# Nanobody mutations against a DUF6950 domain-containing protein

Target, a DUF6950 domain-containing protein from Alphaproteobacteria: MSDIMVRRVAAAQATLDEFVGKPFRWGHNDCARLVAAHLRRMGYKVRVPSKGSYASPRSALKMLRARGFDSMAAAIDAVGLKRIAPAEAVAGDIVQGESGDAFGALGVKLSNGRLLGYHEHAAGAAVLQEVSLQIAWRVTPQ

Starting nanobody (numbered sequentially along the chain): QVQLVESGGGLVQVGGSLRLSCVVSGSDISGSLLGWYRQAPGKRREMVADILSDGDTDYAGSVKGRFTISRDNAKKTSYLQMNNVKPEDTGVYYCRLIRFDSYWGQGTQVTVSS

Backbone model:
Amino acid sequence: MSDIMVRRVAAAQATLDEFVGKPFRWGHNDCARLVAAHLRRMGYKVRVPSKGSYASPRSALKMLRARGFDSMAAAIDAVGLKRIAPAEAVAGDIVQGESGDAFGALGVKLSNGRLLGYHEHAAGAAVLQEVSLQIAWRVTPQ
Amino acid sequence: QVQLVESGGGLVQVGGSLRLSCVVSGSDISGSLLGWYRQAPGKRREMVADILSDGDTDYAGSVKGRFTISRDNAKKTSYLQMNNVKPEDTGVYYCRLIRFDSYWGQGTQVTVSS
């Protein structure tokens, strides 16, 4: 396994360990913060609102727009990540399901075609089967 | 799989009333935002109203005082009561659910006629 791939897998695993078993909570443990934590492990400077500065889907949408973005996809683009075909996503890349929405299903690609994200019937961030990815971003260690 | 099904759309006279319903299946709606959006031909989809699980509501300025959003968590249903409708209220009305992800219904047509 290349040094780059070792870093990708290690960062993804550490992000999983940080968020697994912690219930989803806007402004504390949510999709945006999961992705931000992963990107920071990969060496990116990512600015997110202060913990607890939003606490609902409505205030999360307002916060996103106040920072100049209509969607999380636009916010991820602004980090400087390049979009790639979803089929090209590998461990450590960012992926999103249903497109065109402010808070699409965001996750971190894992090994074996799985992803780290939130799901209706899981008690926190979980390892999930990927279904119908719409967007992917290449995450290159910095 | 989460599904949102809107109903109650149709033709309504200016100044009249109409009630839209959205039934959610495949998801618990506790802790969620339920919303109504609309799209007129050639325009962007715009927020009309939303309601948090605690009952806190928000409205677009163009519908304040005329429209009322409500929710029935036991029936997994969102309602939009449209009163004193105007021609500019014509469009396709979409239900939205936000929990971890965002989901949309297929839409229901509302046409306001004089």

Nothing was measured in the lab; all structures and outcomes are computational predictions.

## Trial 1: D58->E

In the binder's CDR2, D58 packed against target R58 and formed a salt bridge with target K62. Its mutation to glutamate was expected to enhance affinity. E58 kept both contacts and added a salt bridge to R58, probably because the extra methylene let its carboxylate reach both basic residues. This variant became the parent, the best design so far and the basis for the next trial.

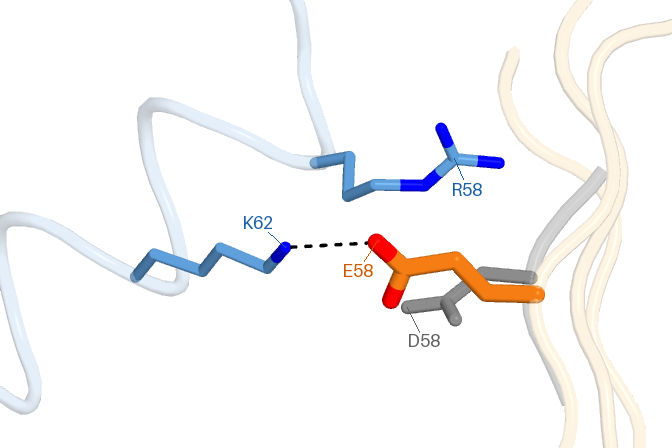
D58->E with target R58 and K62, showing the old side chain in gray, the new one in orange and target residues in blue. These views use one predicted model apiece and draw its polar contacts as dashes; the description keeps to bonds found in a majority of the models.

## Trial 2: I98->F and S102->T

Both mutations lay in CDR3, where I98 packed against target W26 and P57, and S102 hydrogen-bonded to target D101. Together they were expected to reduce affinity sharply, and the parent was kept. The variant could not be placed reliably on the target. Either the phenyl ring or the added methyl group may have crowded the interface.

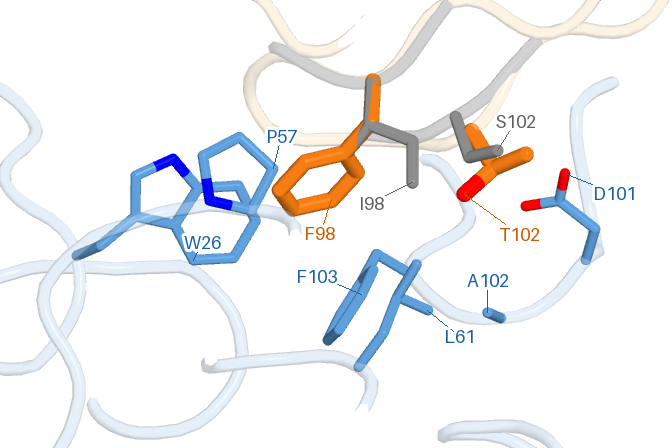
I98->F and S102->T laid onto the parent's pose, with target W26, P57, D101 and F103.

## Trial 3: S27->D and R99->V

Both original residues engaged target E120, CDR1 S27 through a hydrogen bond and CDR3 R99 through a salt bridge. A large reduction in affinity was expected, and the pair was dropped. No dependable pose emerged. Removing a positive charge while adding a negative one plausibly made this region repel E120, although the two effects were not separated.

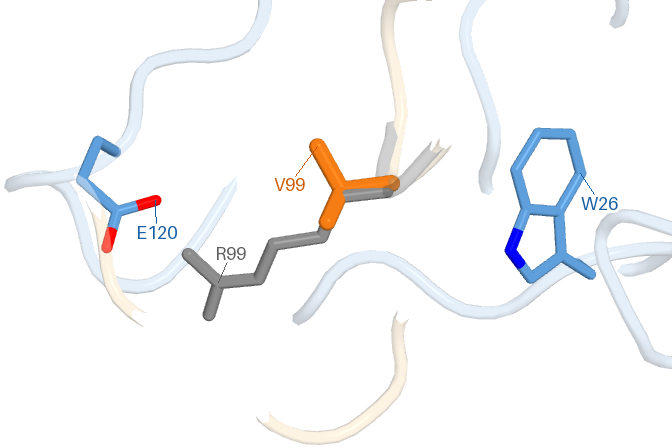
R99->V laid onto the parent's pose, with target W26 and E120.

## Trial 4: D101->S

The binder's D101, in CDR3, rested against target G104. Serine here was expected to enhance affinity and was carried forward. S101 made the same contact, so packing did not explain the gain. Shedding a negative charge may have helped, since this part of the target carries the acidic residues E98, D101 and E120.

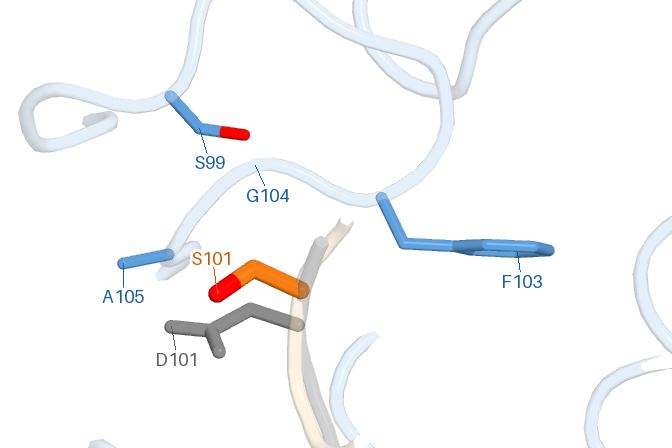
D101->S with target S99, F103, G104 and A105.

## Trial 5: I98->L

CDR3 I98 lay against a hydrophobic patch formed by target W26, P57 and F103. Changing it to leucine was expected to reduce affinity, so isoleucine stayed. L98 nevertheless kept all three contacts and reached target L61, which binder R96 now also touched. The contacts did not account for the loss.

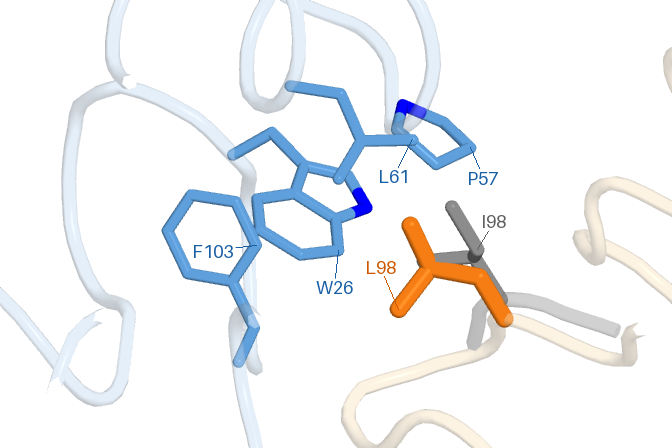
I98->L with target W26, P57, L61 and F103.

## Trial 6: S27->A

This mutation removed the hydroxyl of CDR1 S27, which hydrogen-bonded to target E120. The expected result was reduced affinity, and the parent stood. A27 only grazed E120, suggesting that a hydrogen-bond donor at this position was useful against the target's carboxylate.

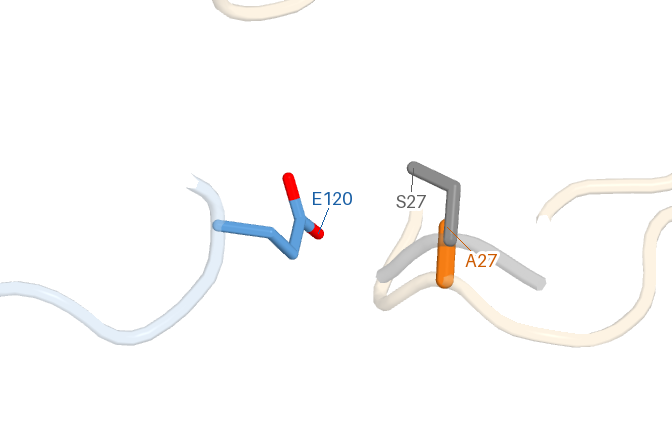
S27->A with target E120.

## Trial 7: S32->H and S101->K

CDR1 S32 made only marginal contact with target P57, while CDR3 S101 packed against target G104. The double mutation was expected to reduce affinity greatly and was discarded. Its binding pose was uncertain. Histidine may have been too bulky beside P57, or lysine's charge poorly accommodated near G104, but neither was tested alone.

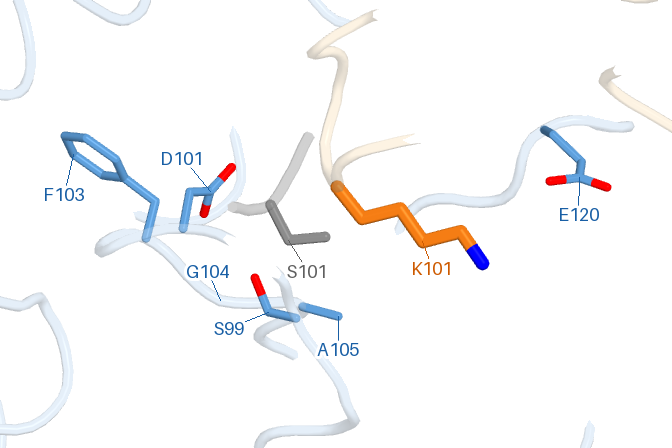
S101->K with target D101, F103, G104, A105 and E120.

## Trial 8: S102->T and Y103->N

In CDR3, S102 hydrogen-bonded to target D101 and paired its backbone with that of target F103, whereas Y103 had no consistent target contact. Affinity was expected to fall steeply, leaving the parent in place. No reliable complex was obtained. S102->T was shared with trial 2, hinting that a branched side chain disturbed the close backbone pairing, though each trial included a second mutation that could have been responsible.

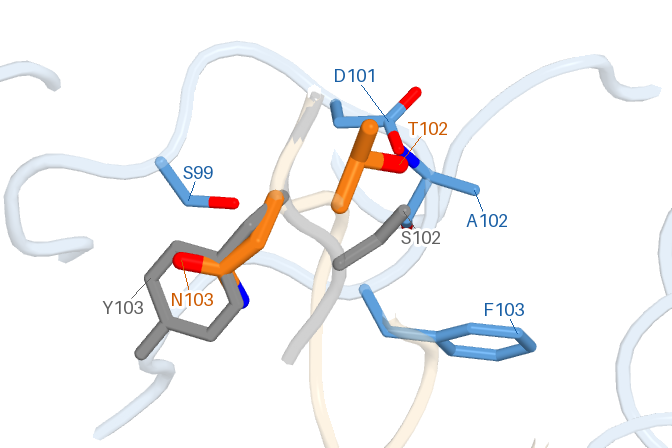
S102->T and Y103->N laid onto the parent's pose, with target S99, D101, A102 and F103.

## Trial 9: T57->Q

T57, in CDR2, only brushed target R58. Glutamine was expected to leave affinity essentially unchanged and was not adopted. Q57 touched R58 just as lightly, so this side chain probably contributed little to the interface.

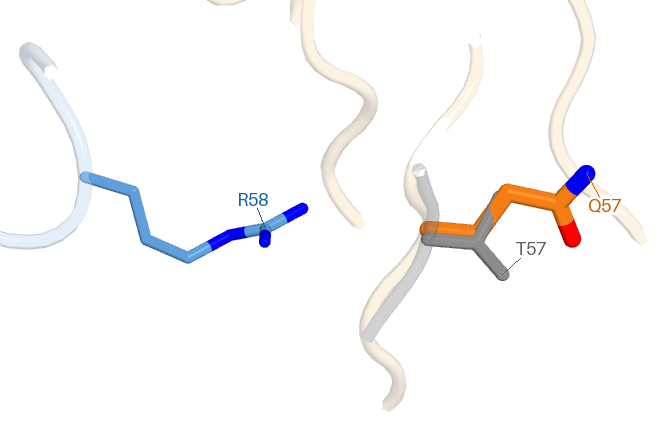
T57->Q with target R58.

## Trial 10: D28->N

CDR1 D28 made a backbone hydrogen bond to target E120, with its own carboxylate close to that of E120. The amide replacement was expected to enhance affinity, and the variant became the parent. N28 barely contacted E120 in this model, while binder F100 gained packing against target Y118. Relief of like-charge repulsion was the likely benefit, as asparagine has nearly the shape of aspartate without the charge.

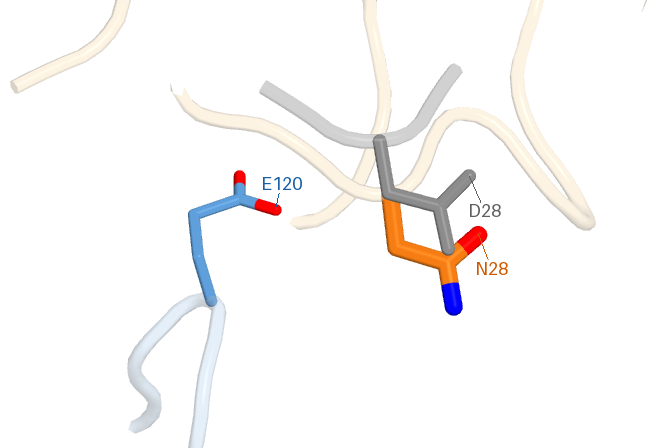
D28->N with target E120.

## Trial 11: R96->F

R96, in CDR3, formed a salt bridge with target D101 but also sat near the positive charge of target R65. Little change in affinity was expected from phenylalanine, and the parent was retained. F96 made no persistent target contact, and binder S102 lost its hydrogen bond to target D101. Escaping the repulsion from R65 may have roughly offset the lost polar contacts.

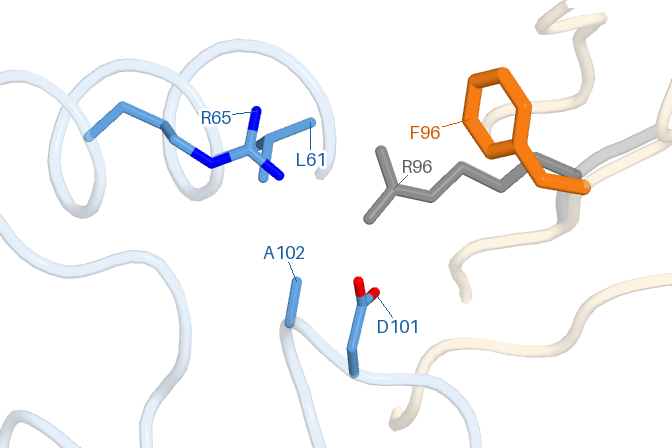
R96->F with target L61, R65, D101 and A102.

## Trial 12: I51->P and R96->H

CDR2 I51 scarcely touched target R58, and CDR3 R96 still bridged to target D101 near target R65. This combination was expected to reduce affinity substantially and was set aside. The model gave no trustworthy pose. Proline may have distorted the strand bearing the binder's D50 and L52, both of which contact R58, and histidine may have been a poor substitute in the salt bridge. Their shares of the loss were unknown.

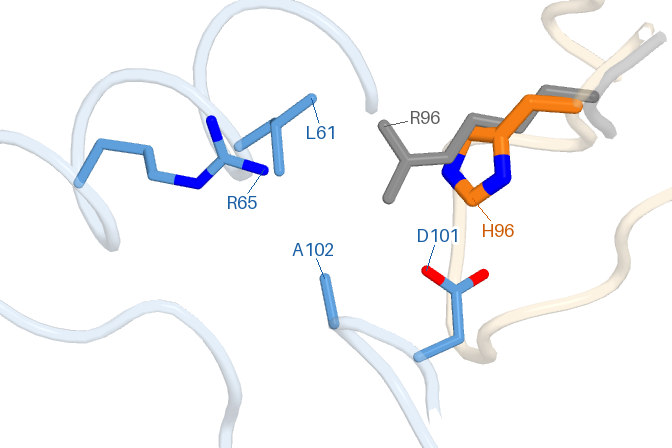
R96->H laid onto the parent's pose, with target L61, R65, D101 and A102.

## Trial 13: D50->Y

D50, in CDR2, formed a salt bridge with target R58. With tyrosine in its place, a severe reduction in affinity was expected, so aspartate remained. The variant had no well-defined pose. Loss of the charge pairing was a likely cause, perhaps compounded by the bulk of the ring.

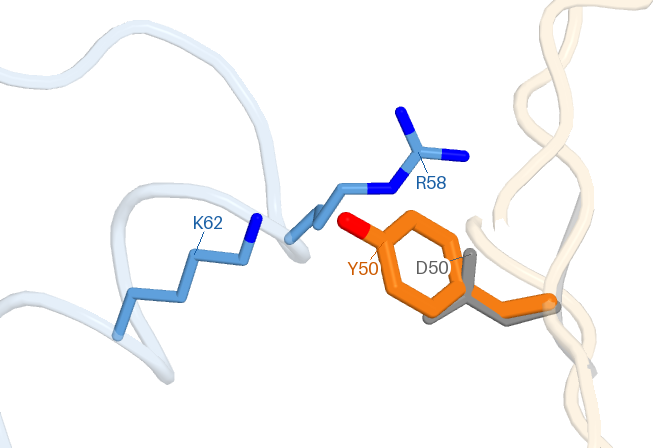
D50->Y laid onto the parent's pose, with target R58 and K62.

## Trial 14: D50->N

This mutation exchanged the same carboxylate, paired with target R58, for an amide of similar size. It too was expected to reduce affinity drastically and was rejected. Again the binder could not be positioned with confidence. Because the shape hardly changed, the result suggested that the negative charge itself was needed opposite R58.

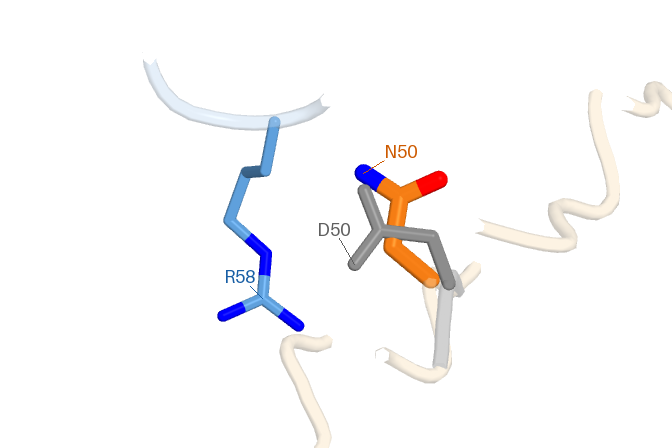
D50->N laid onto the parent's pose, with target R58.

## Trial 15: R96->F and I98->L

In the parent's CDR3, R96 paired with target D101 close to target R65, and I98 packed against target W26, P57 and F103. The two mutations together were expected to enhance affinity, and both were carried forward.

F96 now packed against target L61, and L98 contacted W26, P57, L61 and F103. Binder S102 traded its hydrogen bond to target D101 for bonds to the backbone of target G100. Binder S101 packed against target A105 but lost a hydrogen bond to its backbone, and binder L52 left target S56. Alone, R96->F had been neutral and I98->L unfavorable, the latter on an earlier parent. The pair therefore appeared to cooperate, perhaps by forming a continuous hydrophobic surface over L61.

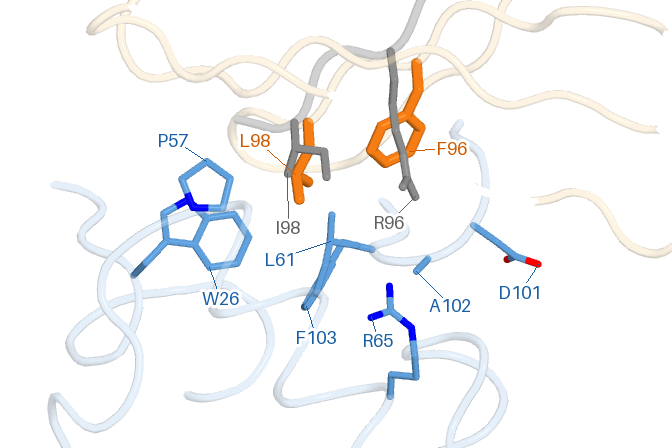
R96->F and I98->L with target W26, P57, L61, R65, D101 and F103.

## Trial 16: S101->Y

CDR3 S101 packed against target G104 and A105. Affinity was expected to stay about the same with tyrosine, and serine was kept. Y101 additionally reached target C31 and Y118, but neighboring binder S102 lost hydrogen bonds to the backbone of target G100 and D101. The added packing and the lost bonds may have cancelled out.

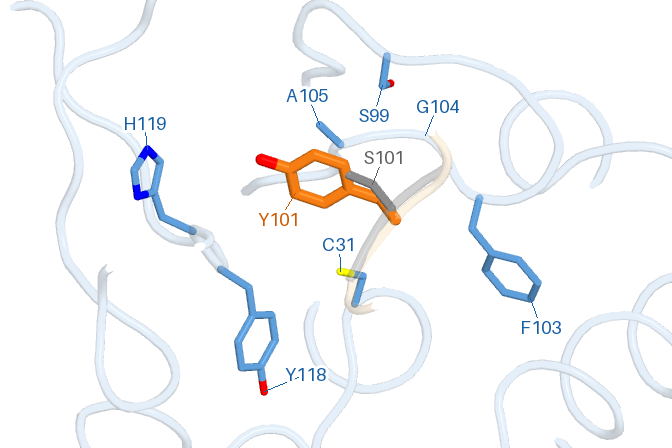
S101->Y with target C31, G104, A105 and Y118.

## Trial 17: F96->N

CDR3 F96 lay against target L61. Asparagine was expected to reduce affinity markedly and was not retained. N96 had no stable target contact, binder L98 lost touch with L61, and binder S102 lost hydrogen bonds to the backbone of target G100 and D101. A regained salt bridge from binder E58 to target R58 did not compensate. The short, neutral side chain apparently offered neither phenylalanine's packing nor arginine's charge pairing.

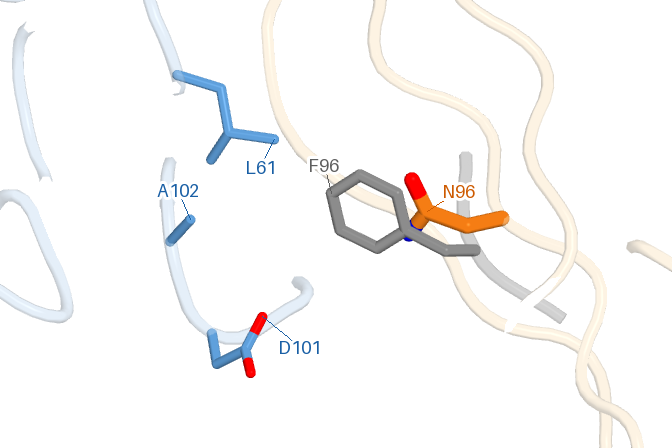
F96->N with target L61, D101 and A102.

## Trial 18: D50->E and L98->I

CDR2 D50 held its salt bridge with target R58, and CDR3 L98 packed against target W26, P57, L61 and F103. A large loss of affinity was expected for this pair, and the parent was kept. No reliable pose was found. The variant differed only by D50->E from that of trial 11, which had docked and fared far better, pointing to glutamate as the main cause. Its extra length probably misplaced the carboxylate relative to R58.

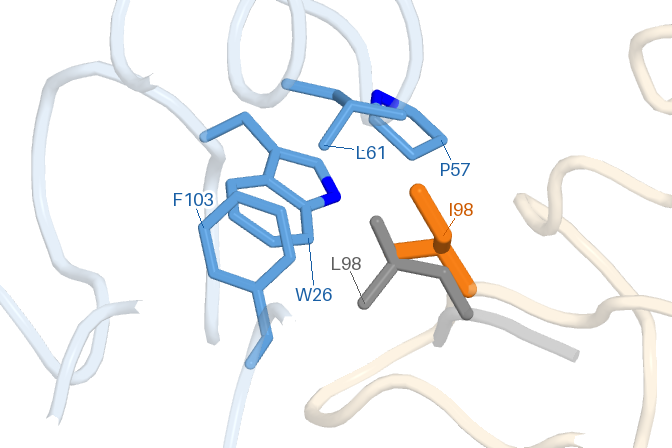
L98->I laid onto the parent's pose, with target W26, P57, L61 and F103.

## Final design

The best design came from trial 15 and carried D28->N, D58->E, R96->F, I98->L and D101->S. It had a confidently modelled interface and was expected to have much higher affinity than the starting nanobody.

Final sequence: QVQLVESGGGLVQVGGSLRLSCVVSGSNISGSLLGWYRQAPGKRREMVADILSDGDTEYAGSVKGRFTISRDNAKKTSYLQMNNVKPEDTGVYYCFLLRFSSYWGQGTQVTVSS

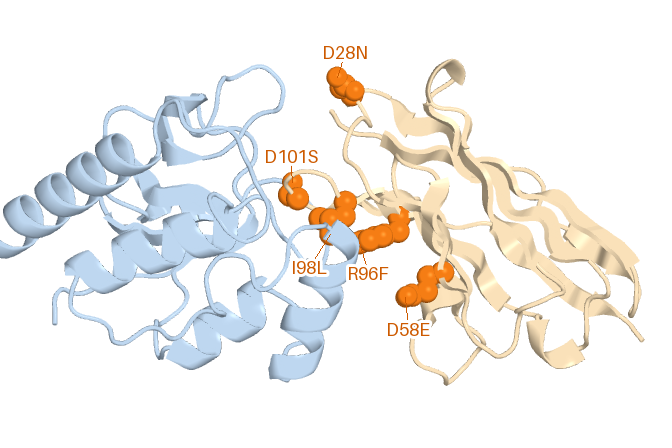
The whole final complex, with the target in pale blue, the binder in pale orange and side chains that differ from the start as orange spheres.

## What the predictions favored

Opposite the target's basic R58 and K62, the predictions favored acidic CDR2 residues: D50 and D56 pairing with R58, and the longer E58 reaching K62. Binder L33 and L52 packed alongside, against target P57 and R58. Position 50 appeared to need both the charge and the length of aspartate, as tyrosine, asparagine and glutamate all fared badly.

The target's W26, P57, L61 and F103 were best covered by binder F96 and L98 together, whereas a small polar residue at 96 was strongly disfavored. Binder F100, never varied, packed against target F24, Y118, H119 and E120.

Around target E120, the best design offered a hydroxyl at binder position 27, a neutral amide at 28 and arginine at 99. The predictions argued against removing that hydroxyl or placing a negative charge nearby.

Along the target loop from S99 to A105, an uncharged residue was favored at binder position 101, with no net benefit from extra bulk. Binder S102 hydrogen-bonded extensively to this loop's backbone, as did W104 at target D101. Both variants with threonine at 102 fared poorly, so serine remained the safer choice, although that mutation was never tested alone.